A nanobody against a gammaproteobacterial Hpt domain

The target is an Hpt domain-containing protein from Gammaproteobacteria, and the sequence shown may be one domain of it. Hpt domains typically relay phosphoryl groups in bacterial signalling.

Target sequence: MSVIDQEHAISLLGGHEVIYKKILQKFIDSVDAGSYSFTANDVNGDFDAVARIIHSVKGVSENVGAMKVKELAVVLDQQAKDHLTNDIISGIDGYNAAMAEACNEIRQILSL

Starting nanobody (VHH): EVQLVESGGGLVQAGGSLRLSCVASGIITDDNILAWYRQPPGNERDWVATIADRSTYYADSVKGRFTVSRDNAKNTLYLQMNSLEPEDTATYYCWDVMKNIWGQGTLVTVSS

The two are predicted to dock like this:
Amino acid sequence: MSVIDQEHAISLLGGHEVIYKKILQKFIDSVDAGSYSFTANDVNGDFDAVARIIHSVKGVSENVGAMKVKELAVVLDQQAKDHLTNDIISGIDGYNAAMAEACNEIRQILSL
Amino acid sequence: EVQLVESGGGLVQAGGSLRLSCVASGIITDDNILAWYRQPPGNERDWVATIADRSTYYADSVKGRFTVSRDNAKNTLYLQMNSLEPEDTATYYCWDVMKNIWGQGTLVTVSS
């Protein structure tokens, strides 16, 4: 069973694997740039920035096929809308682990 | 939040041309992966075209007739539609793939 649901993600793109791999590369580039990372200090200090990151991850995770990341991002997004700061902080380790697992498989898909 | 707004739809006779625009409220760069979809009356959304980096991709049914392009300075995605056929009648949507954001659509009606 794959961490990344490639079949689902590719179907969203008209069945074009070339486009899918471009999306995967851009996702990895964004992860490497820190675009999807946040800390407990960020949640307490710049909550709106964290909320934007979570919302972005919710949107992109399905398109790359990272369905566990999407499930966590949906929960975190709702917690951000409800301003549940402590719940978001409690979820950071699980989010980071799911993201790392997704990135590891994506790098394998891209032969990185 | 970023929004996408399509325009340029209308009634055109078979053999005619239209240019659709999709204006983003946020900044568009070559890093955005942008797509056009269409939904014919009573049918599901069908993929039409994608622009990723400088590469363009087209559904077989529109190759040679449609051209996708973007003007990053205007935050705008275009779809130039030539040699229109009645089968091209649909509501056309733009999609920012990485953000998973859809526009509201613009109706194109091609009459015989």

The site is mostly helical. One stretch of the target presents L12, L13, V18, I19, K22, I23, K26, F27 and S30, another presents R52, H55, S56, G59, V60 and N63, and loops add G14, H16 and Y36. Numbering is sequential along each chain, with no antibody scheme applied. Every structure and every effect on binding here is computed, not measured.

At the start, the nanobody's framework W47 and CDR2 T50 and Y57 gather around target I19. CDR1 D31 and CDR2 D53 form salt bridges with target lysines, while CDR3 reaches from target I23 to N63. Each variant is built on the working design, the best so far, and compared with it.

N100->G makes the nanobody a better predicted binder and is carried forward. In CDR3, the asparagine lay against target G59, whereas glycine only grazes H55, S56, G59 and V60. Target G59 has no side chain, so the helix backbone is exposed there, and a flexible glycine may let the loop settle more comfortably alongside it.

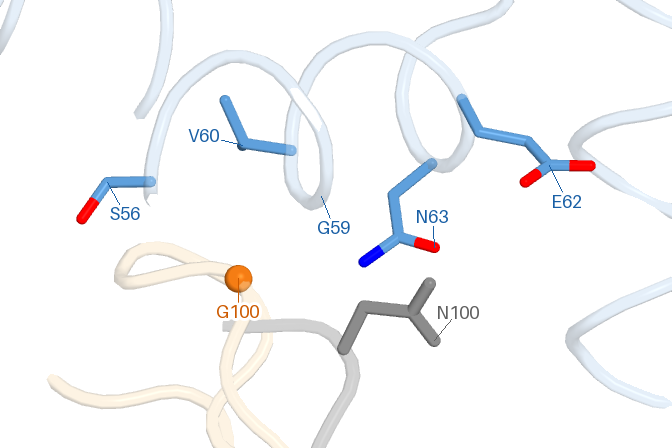
N100->G beside target S56, G59, V60 and N63, with the old side chain gray, the new one orange and target residues blue. Each close-up shows one of several predicted models, with close polar atoms joined by dashes; the description keeps to bonds found in a majority of the models.

According to the prediction, V97->I + M98->V binds worse than the working design. Isoleucine keeps the contacts of CDR3 position 97 with target I23 and N63. At 98, methionine reached target K26, F27 and V60, and valine reaches only K26, though the backbone hydrogen bond to Y36 survives. Lost reach is the likely cost, but the edits are not separated.

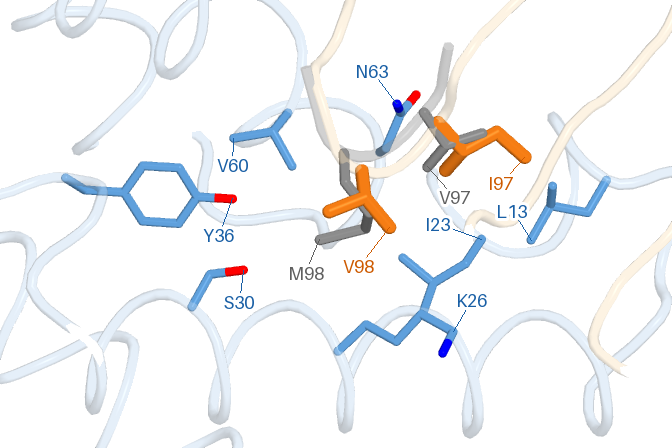
V97->I + M98->V near target I23, K26, Y36, V60 and N63.

For T50->Y + A52->D in CDR2, the computed effect on binding is negative. Tyrosine meets target I19, as threonine did. The new aspartate forms a salt bridge with target K22, but binder D53 loses its bridges to both K22 and K26. Adjacent carboxylates may compete, so an added charge need not add attraction.

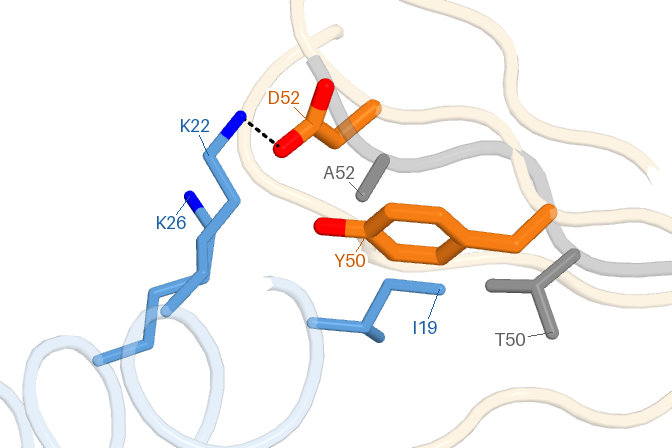
T50->Y + A52->D with target I19, K22 and K26.

T50->I + K99->L + G100->V sends predicted binding sharply downward. Isoleucine adds target L13 to the I19 contact, and valine sits against G59 and V60. However, position 99 loses its backbone hydrogen bond to target S56, and the bridge from binder D53 to target K26 goes too. The branched valine may displace CDR3, although no one edit can be blamed.

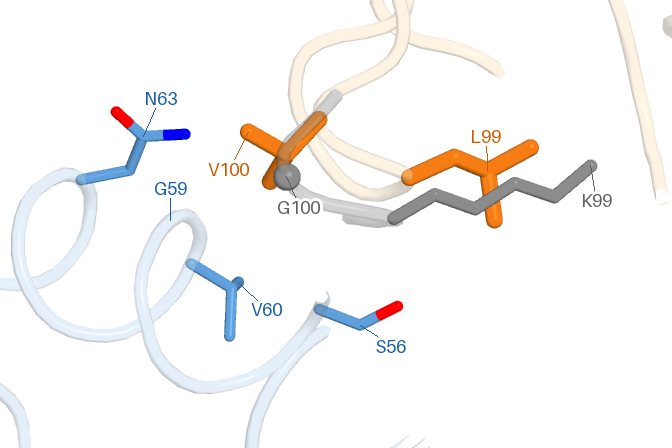
K99->L + G100->V beside target S56, G59, V60 and N63.

Y57->M gives a poorer predicted binder. The CDR2 tyrosine covered target V18 and I19, while methionine lies against H16 and I19. Binder T50 also leaves I19, and V97 loses its backbone hydrogen bond to target N63. A broad ring probably covers this hydrophobic patch better than a flexible chain.

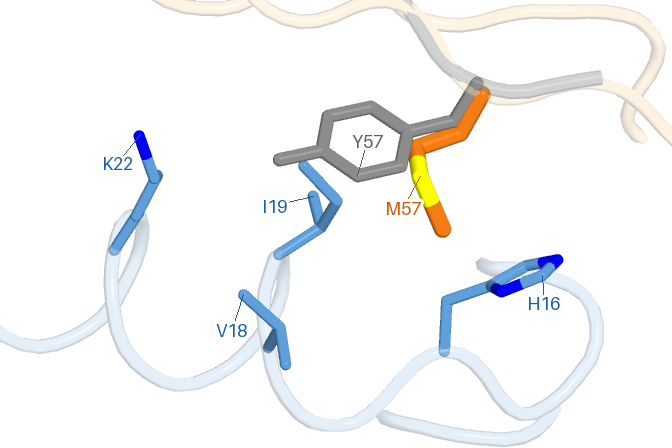
Y57->M among target H16, V18, I19 and K22.

The G100->S variant is expected to bind less well than the working design. Serine makes a definite contact with target G59, much as the original asparagine did, and nothing is visibly lost elsewhere. The contacts do not explain the drop, though loop flexibility could be involved.

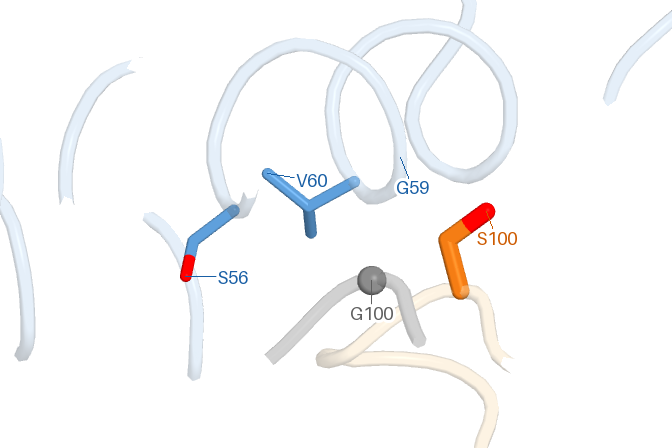
G100->S facing target S56, G59 and V60.

G100->R + I101->D also comes out negative in the computation. Arginine only skims target R52, H55 and S56, and position 101 stays at the fringe of H55, so neither new charge finds a partner. Meanwhile the binder loses its hydrogen bond from K99 to target S56 and its bridge from D53 to K26. Placing arginine near target R52 may be unfavorable as well.

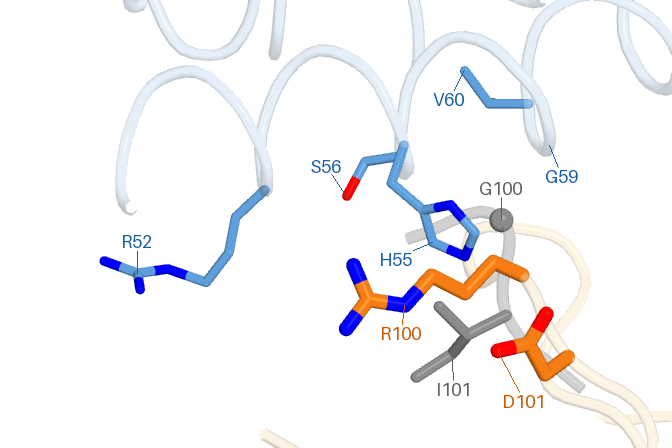
G100->R + I101->D near target R52, H55, S56 and G59.

G100->D leaves predicted binding about level, and glycine stays. Aspartate rests on target G59, binder K99 loses its hydrogen bond to S56, and binder A52 gains contact with K22. These shifts may cancel. Since aspartate is tolerated where the smaller serine is not, size alone cannot govern this position.

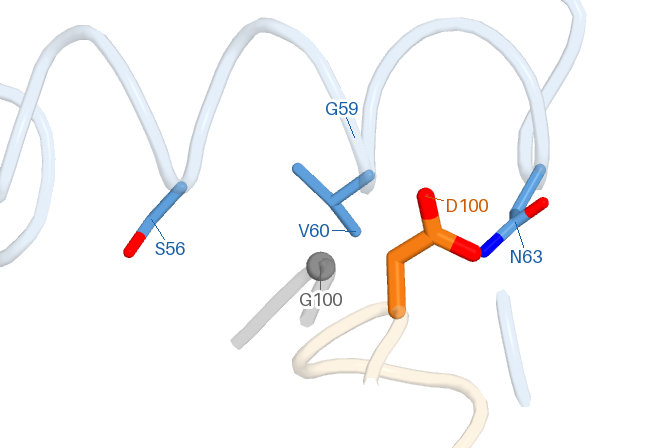
G100->D beside target S56, G59, V60 and N63.

V97->T makes a better predicted binder and joins the working design. Threonine has nearly the shape of valine and still touches target I23 and N63, although the backbone hydrogen bond to N63 disappears. The contacts offer no clear reason for the gain, but a partly polar side chain may suit a spot between a hydrocarbon and an amide.

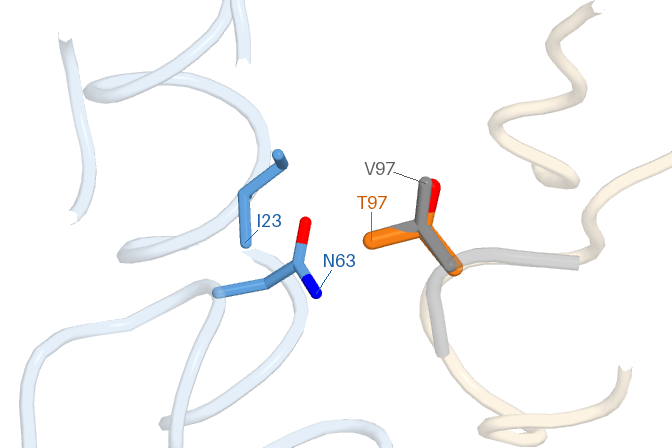
V97->T between target I23 and N63.

The G100->P variant is predicted to bind far worse. Proline presses on target G59, and binder T97 recovers the hydrogen bond to N63. But binder W95 leaves target G59, M98 leaves I23, and D53 loses its bridge to K26. Proline restricts the backbone and removes its amide hydrogen, which plausibly distorts the loop.

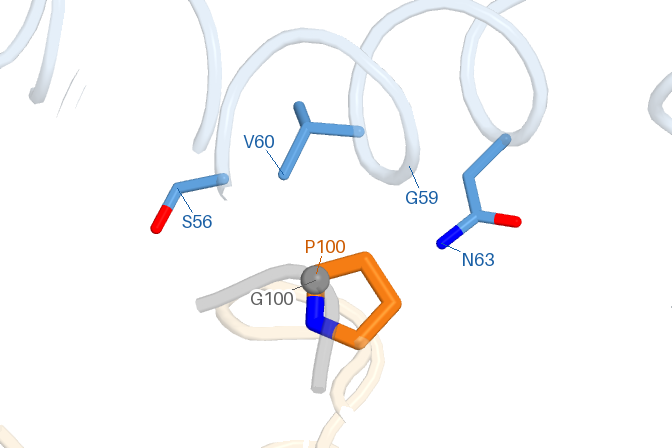
G100->P against target S56, G59, V60 and N63.

For M98->L + K99->R, the computed effect is positive, and both edits are kept. Methionine, by this stage, touched target I23 and K26, while leucine touches K26 and F27. The backbone hydrogen bonds from 98 to target Y36 and from 99 to S56 both persist. Leucine may offer similar hydrophobic reach with less flexibility, though arginine could equally contribute.

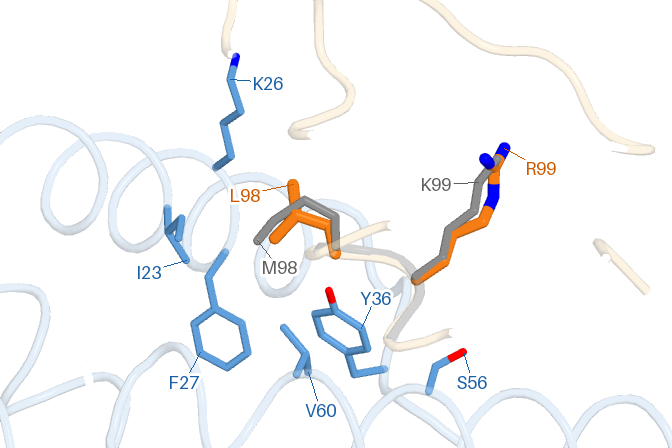
M98->L + K99->R with target I23, K26, F27, Y36 and S56.

D30->S + I33->F + G100->S drives predicted binding far down. The complex cannot be placed reliably, so there are no new contacts to read. In CDR1, D30 was marginal to target K26, whereas I33 nestled among K22, I23 and K26, where phenylalanine may be too bulky. Serine at 100 was already unfavorable alone, so the cause remains uncertain.

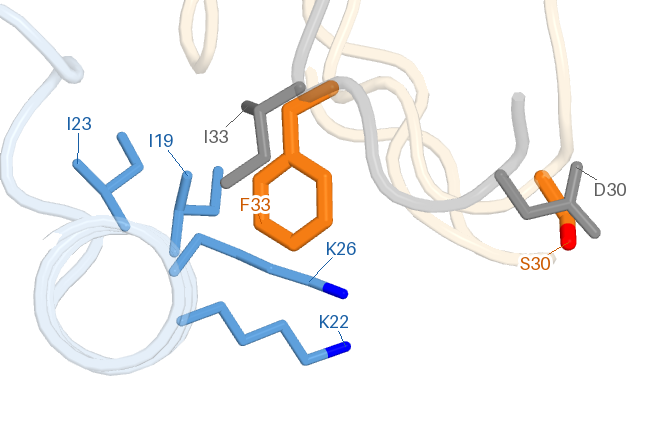
D30->S + I33->F near target I19, K22, I23 and K26.

L98->T + R99->H + G100->N makes a much poorer predicted binder. Threonine gives up target K26 and F27 and only brushes V60, both backbone hydrogen bonds to Y36 and S56 vanish, and asparagine returns to G59. Binder W95 and T97 also lose packing contacts. The tip of CDR3 seems to be unseated by the combination.

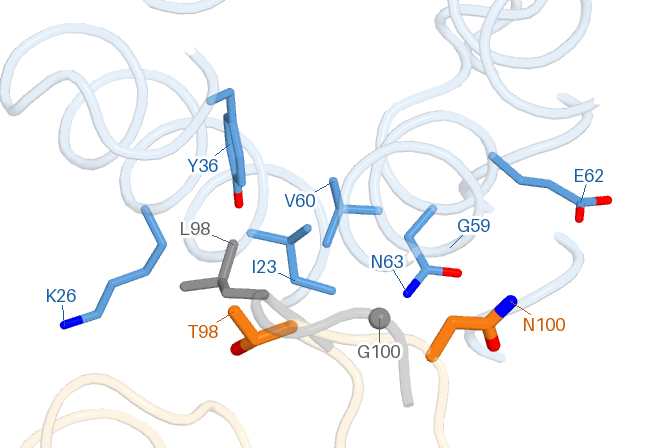
L98->T + G100->N near target I23, K26, Y36, G59 and V60.

According to the prediction, T29->N + A52->V + R54->G binds better, and all three edits go forward. Binder positions 29 and 54 have no lasting target contact before or after. At 52, alanine scarcely reached target K22, while valine lies against both K22 and K26, as binder I33 lets go of K22. Valine probably uses the lysines' hydrocarbon stems without competing with binder D53. Removing an arginine near these lysines could help too, so the credit is unassigned.

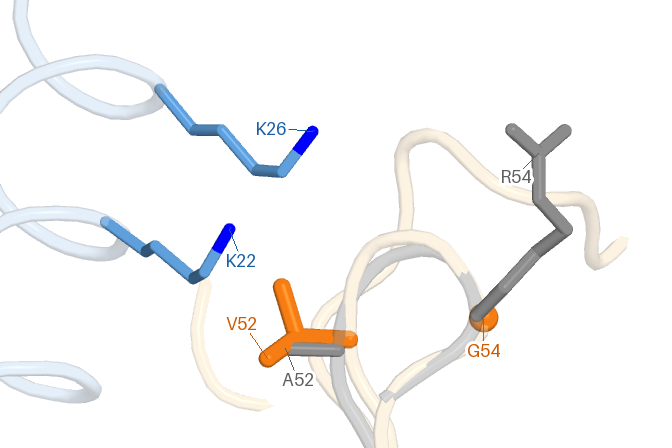
A52->V + R54->G beside target K22 and K26.

The computed outcome of Y57->F is essentially flat, and tyrosine is retained. Phenylalanine covers the same target V18 and I19. Taken with the methionine variant, this suggests that the ring matters and the hydroxyl adds little.

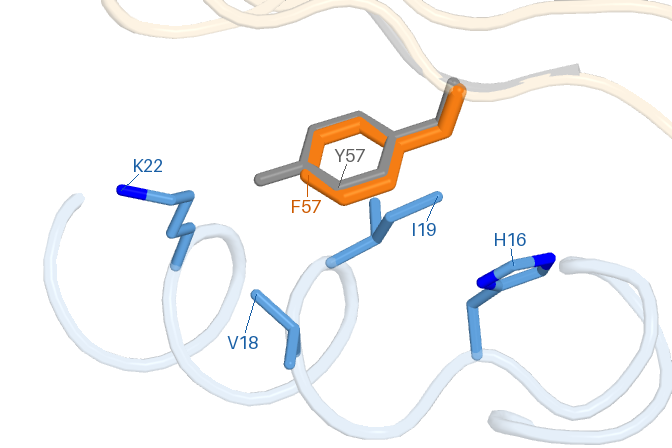
Y57->F over target H16, V18, I19 and K22.

L98->K moves predicted binding steeply downward. Lysine keeps the backbone hydrogen bond to target Y36 but loses leucine's contacts with K26 and F27, and binder V52 comes away from K26. A positive charge is probably ill suited beside another lysine and an aromatic ring. As a single edit, this shows directly how much the side chain at 98 counts in the model.

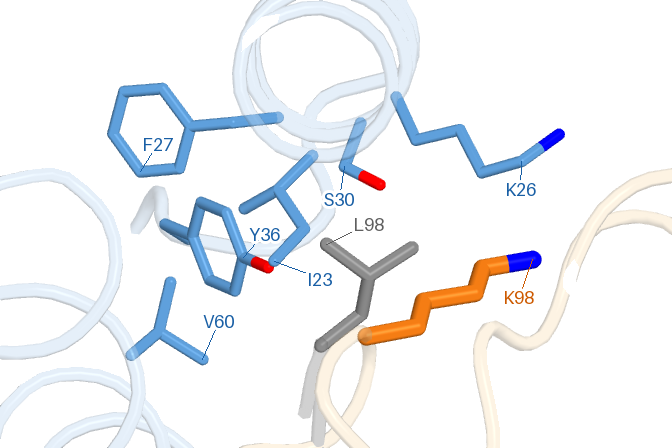
L98->K near target I23, K26, F27, Y36 and V60.

D30->K + L98->V gives a far poorer predicted binder. The CDR1 lysine makes no stable contact. Valine at 98 again holds target K26 and the hydrogen bond to Y36 but falls short of F27, and binder V52 and T97 lose contact with K26 and N63, respectively. Short reach would fit the earlier valine variant, though the charge reversal near target K26 may add to the cost.

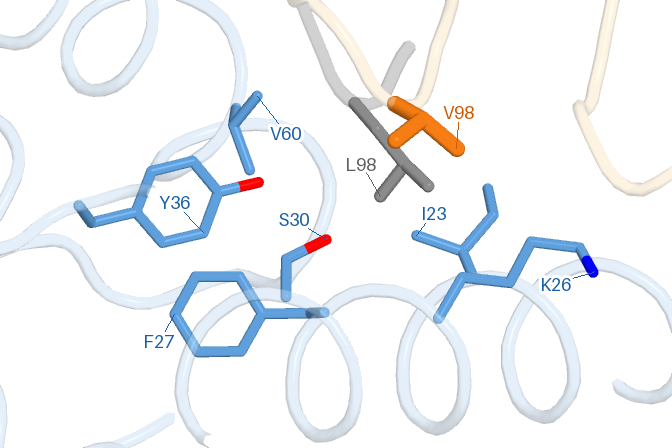
L98->V near target I23, K26, F27, Y36 and V60.

The W95->Y + L98->E variant is expected to bind far worse than the working design. Tyrosine gains a hydrogen bond to target N63 but gives up tryptophan's contact with G59. Glutamate forms a salt bridge with K26 while losing F27 and the hydrogen bond to Y36. Binder I33 and V52 also leave target K26, and W47 leaves I19. The new polar bonds apparently cannot repay the lost packing.

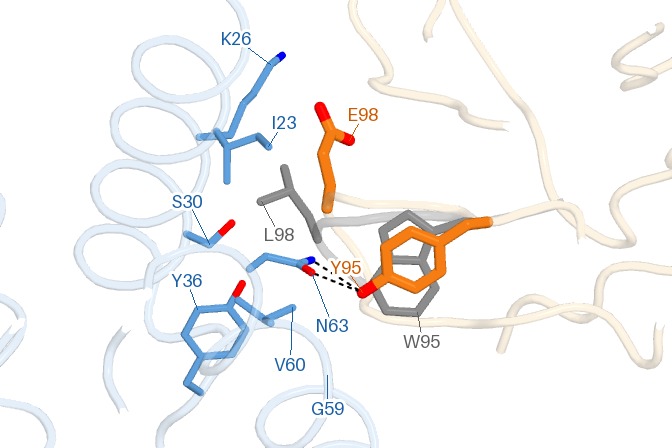
W95->Y + L98->E with target K26, Y36, G59 and N63.

The best design overall carries T29->N + A52->V + R54->G + V97->T + M98->L + K99->R + N100->G. It is predicted to bind far better than the starting nanobody, with a confidently modelled interface.

Final sequence: EVQLVESGGGLVQAGGSLRLSCVASGIINDDNILAWYRQPPGNERDWVATIVDGSTYYADSVKGRFTVSRDNAKNTLYLQMNSLEPEDTATYYCWDTLRGIWGQGTLVTVSS

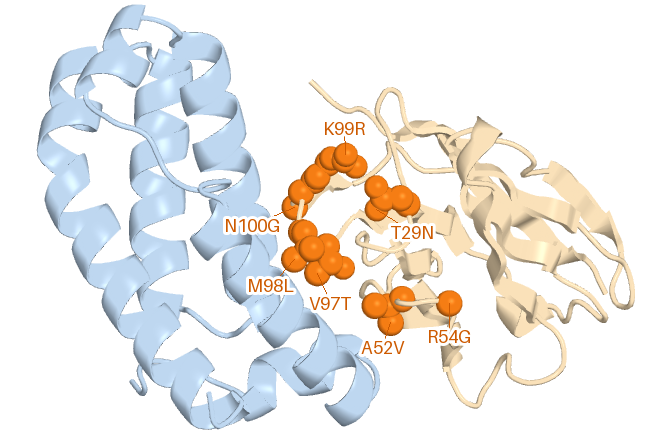
The whole final complex, with the target pale blue, the binder pale orange and side chains that differ from the start as orange spheres.

For this target, the predictions favor close hydrophobic packing supported by a few polar anchors. Binder 98 does best with an uncharged side chain long enough to reach target K26 and F27, such as leucine, with its backbone bonded to Y36. Threonine suits 97, between target I23 and N63, and glycine suits 100, opposite G59, where aspartate is also tolerated. The best design keeps W95 against target G59 and N63, and the backbone of R99 bonded to S56.

Across the rest of the site, the predictions favor an aromatic ring at binder 57 over target V18 and I19, with W47 and T50 alongside and framework Y37 bonded to the backbone of target L12. Target K22 and K26 appear best served by one carboxylate, binder D53, with aliphatic I33 and V52 packed around them. The models argue against proline or serine at 100 and lysine at 98 and, less directly, against short or acidic residues at 98, a second acid at 52 and a bulky ring at 33.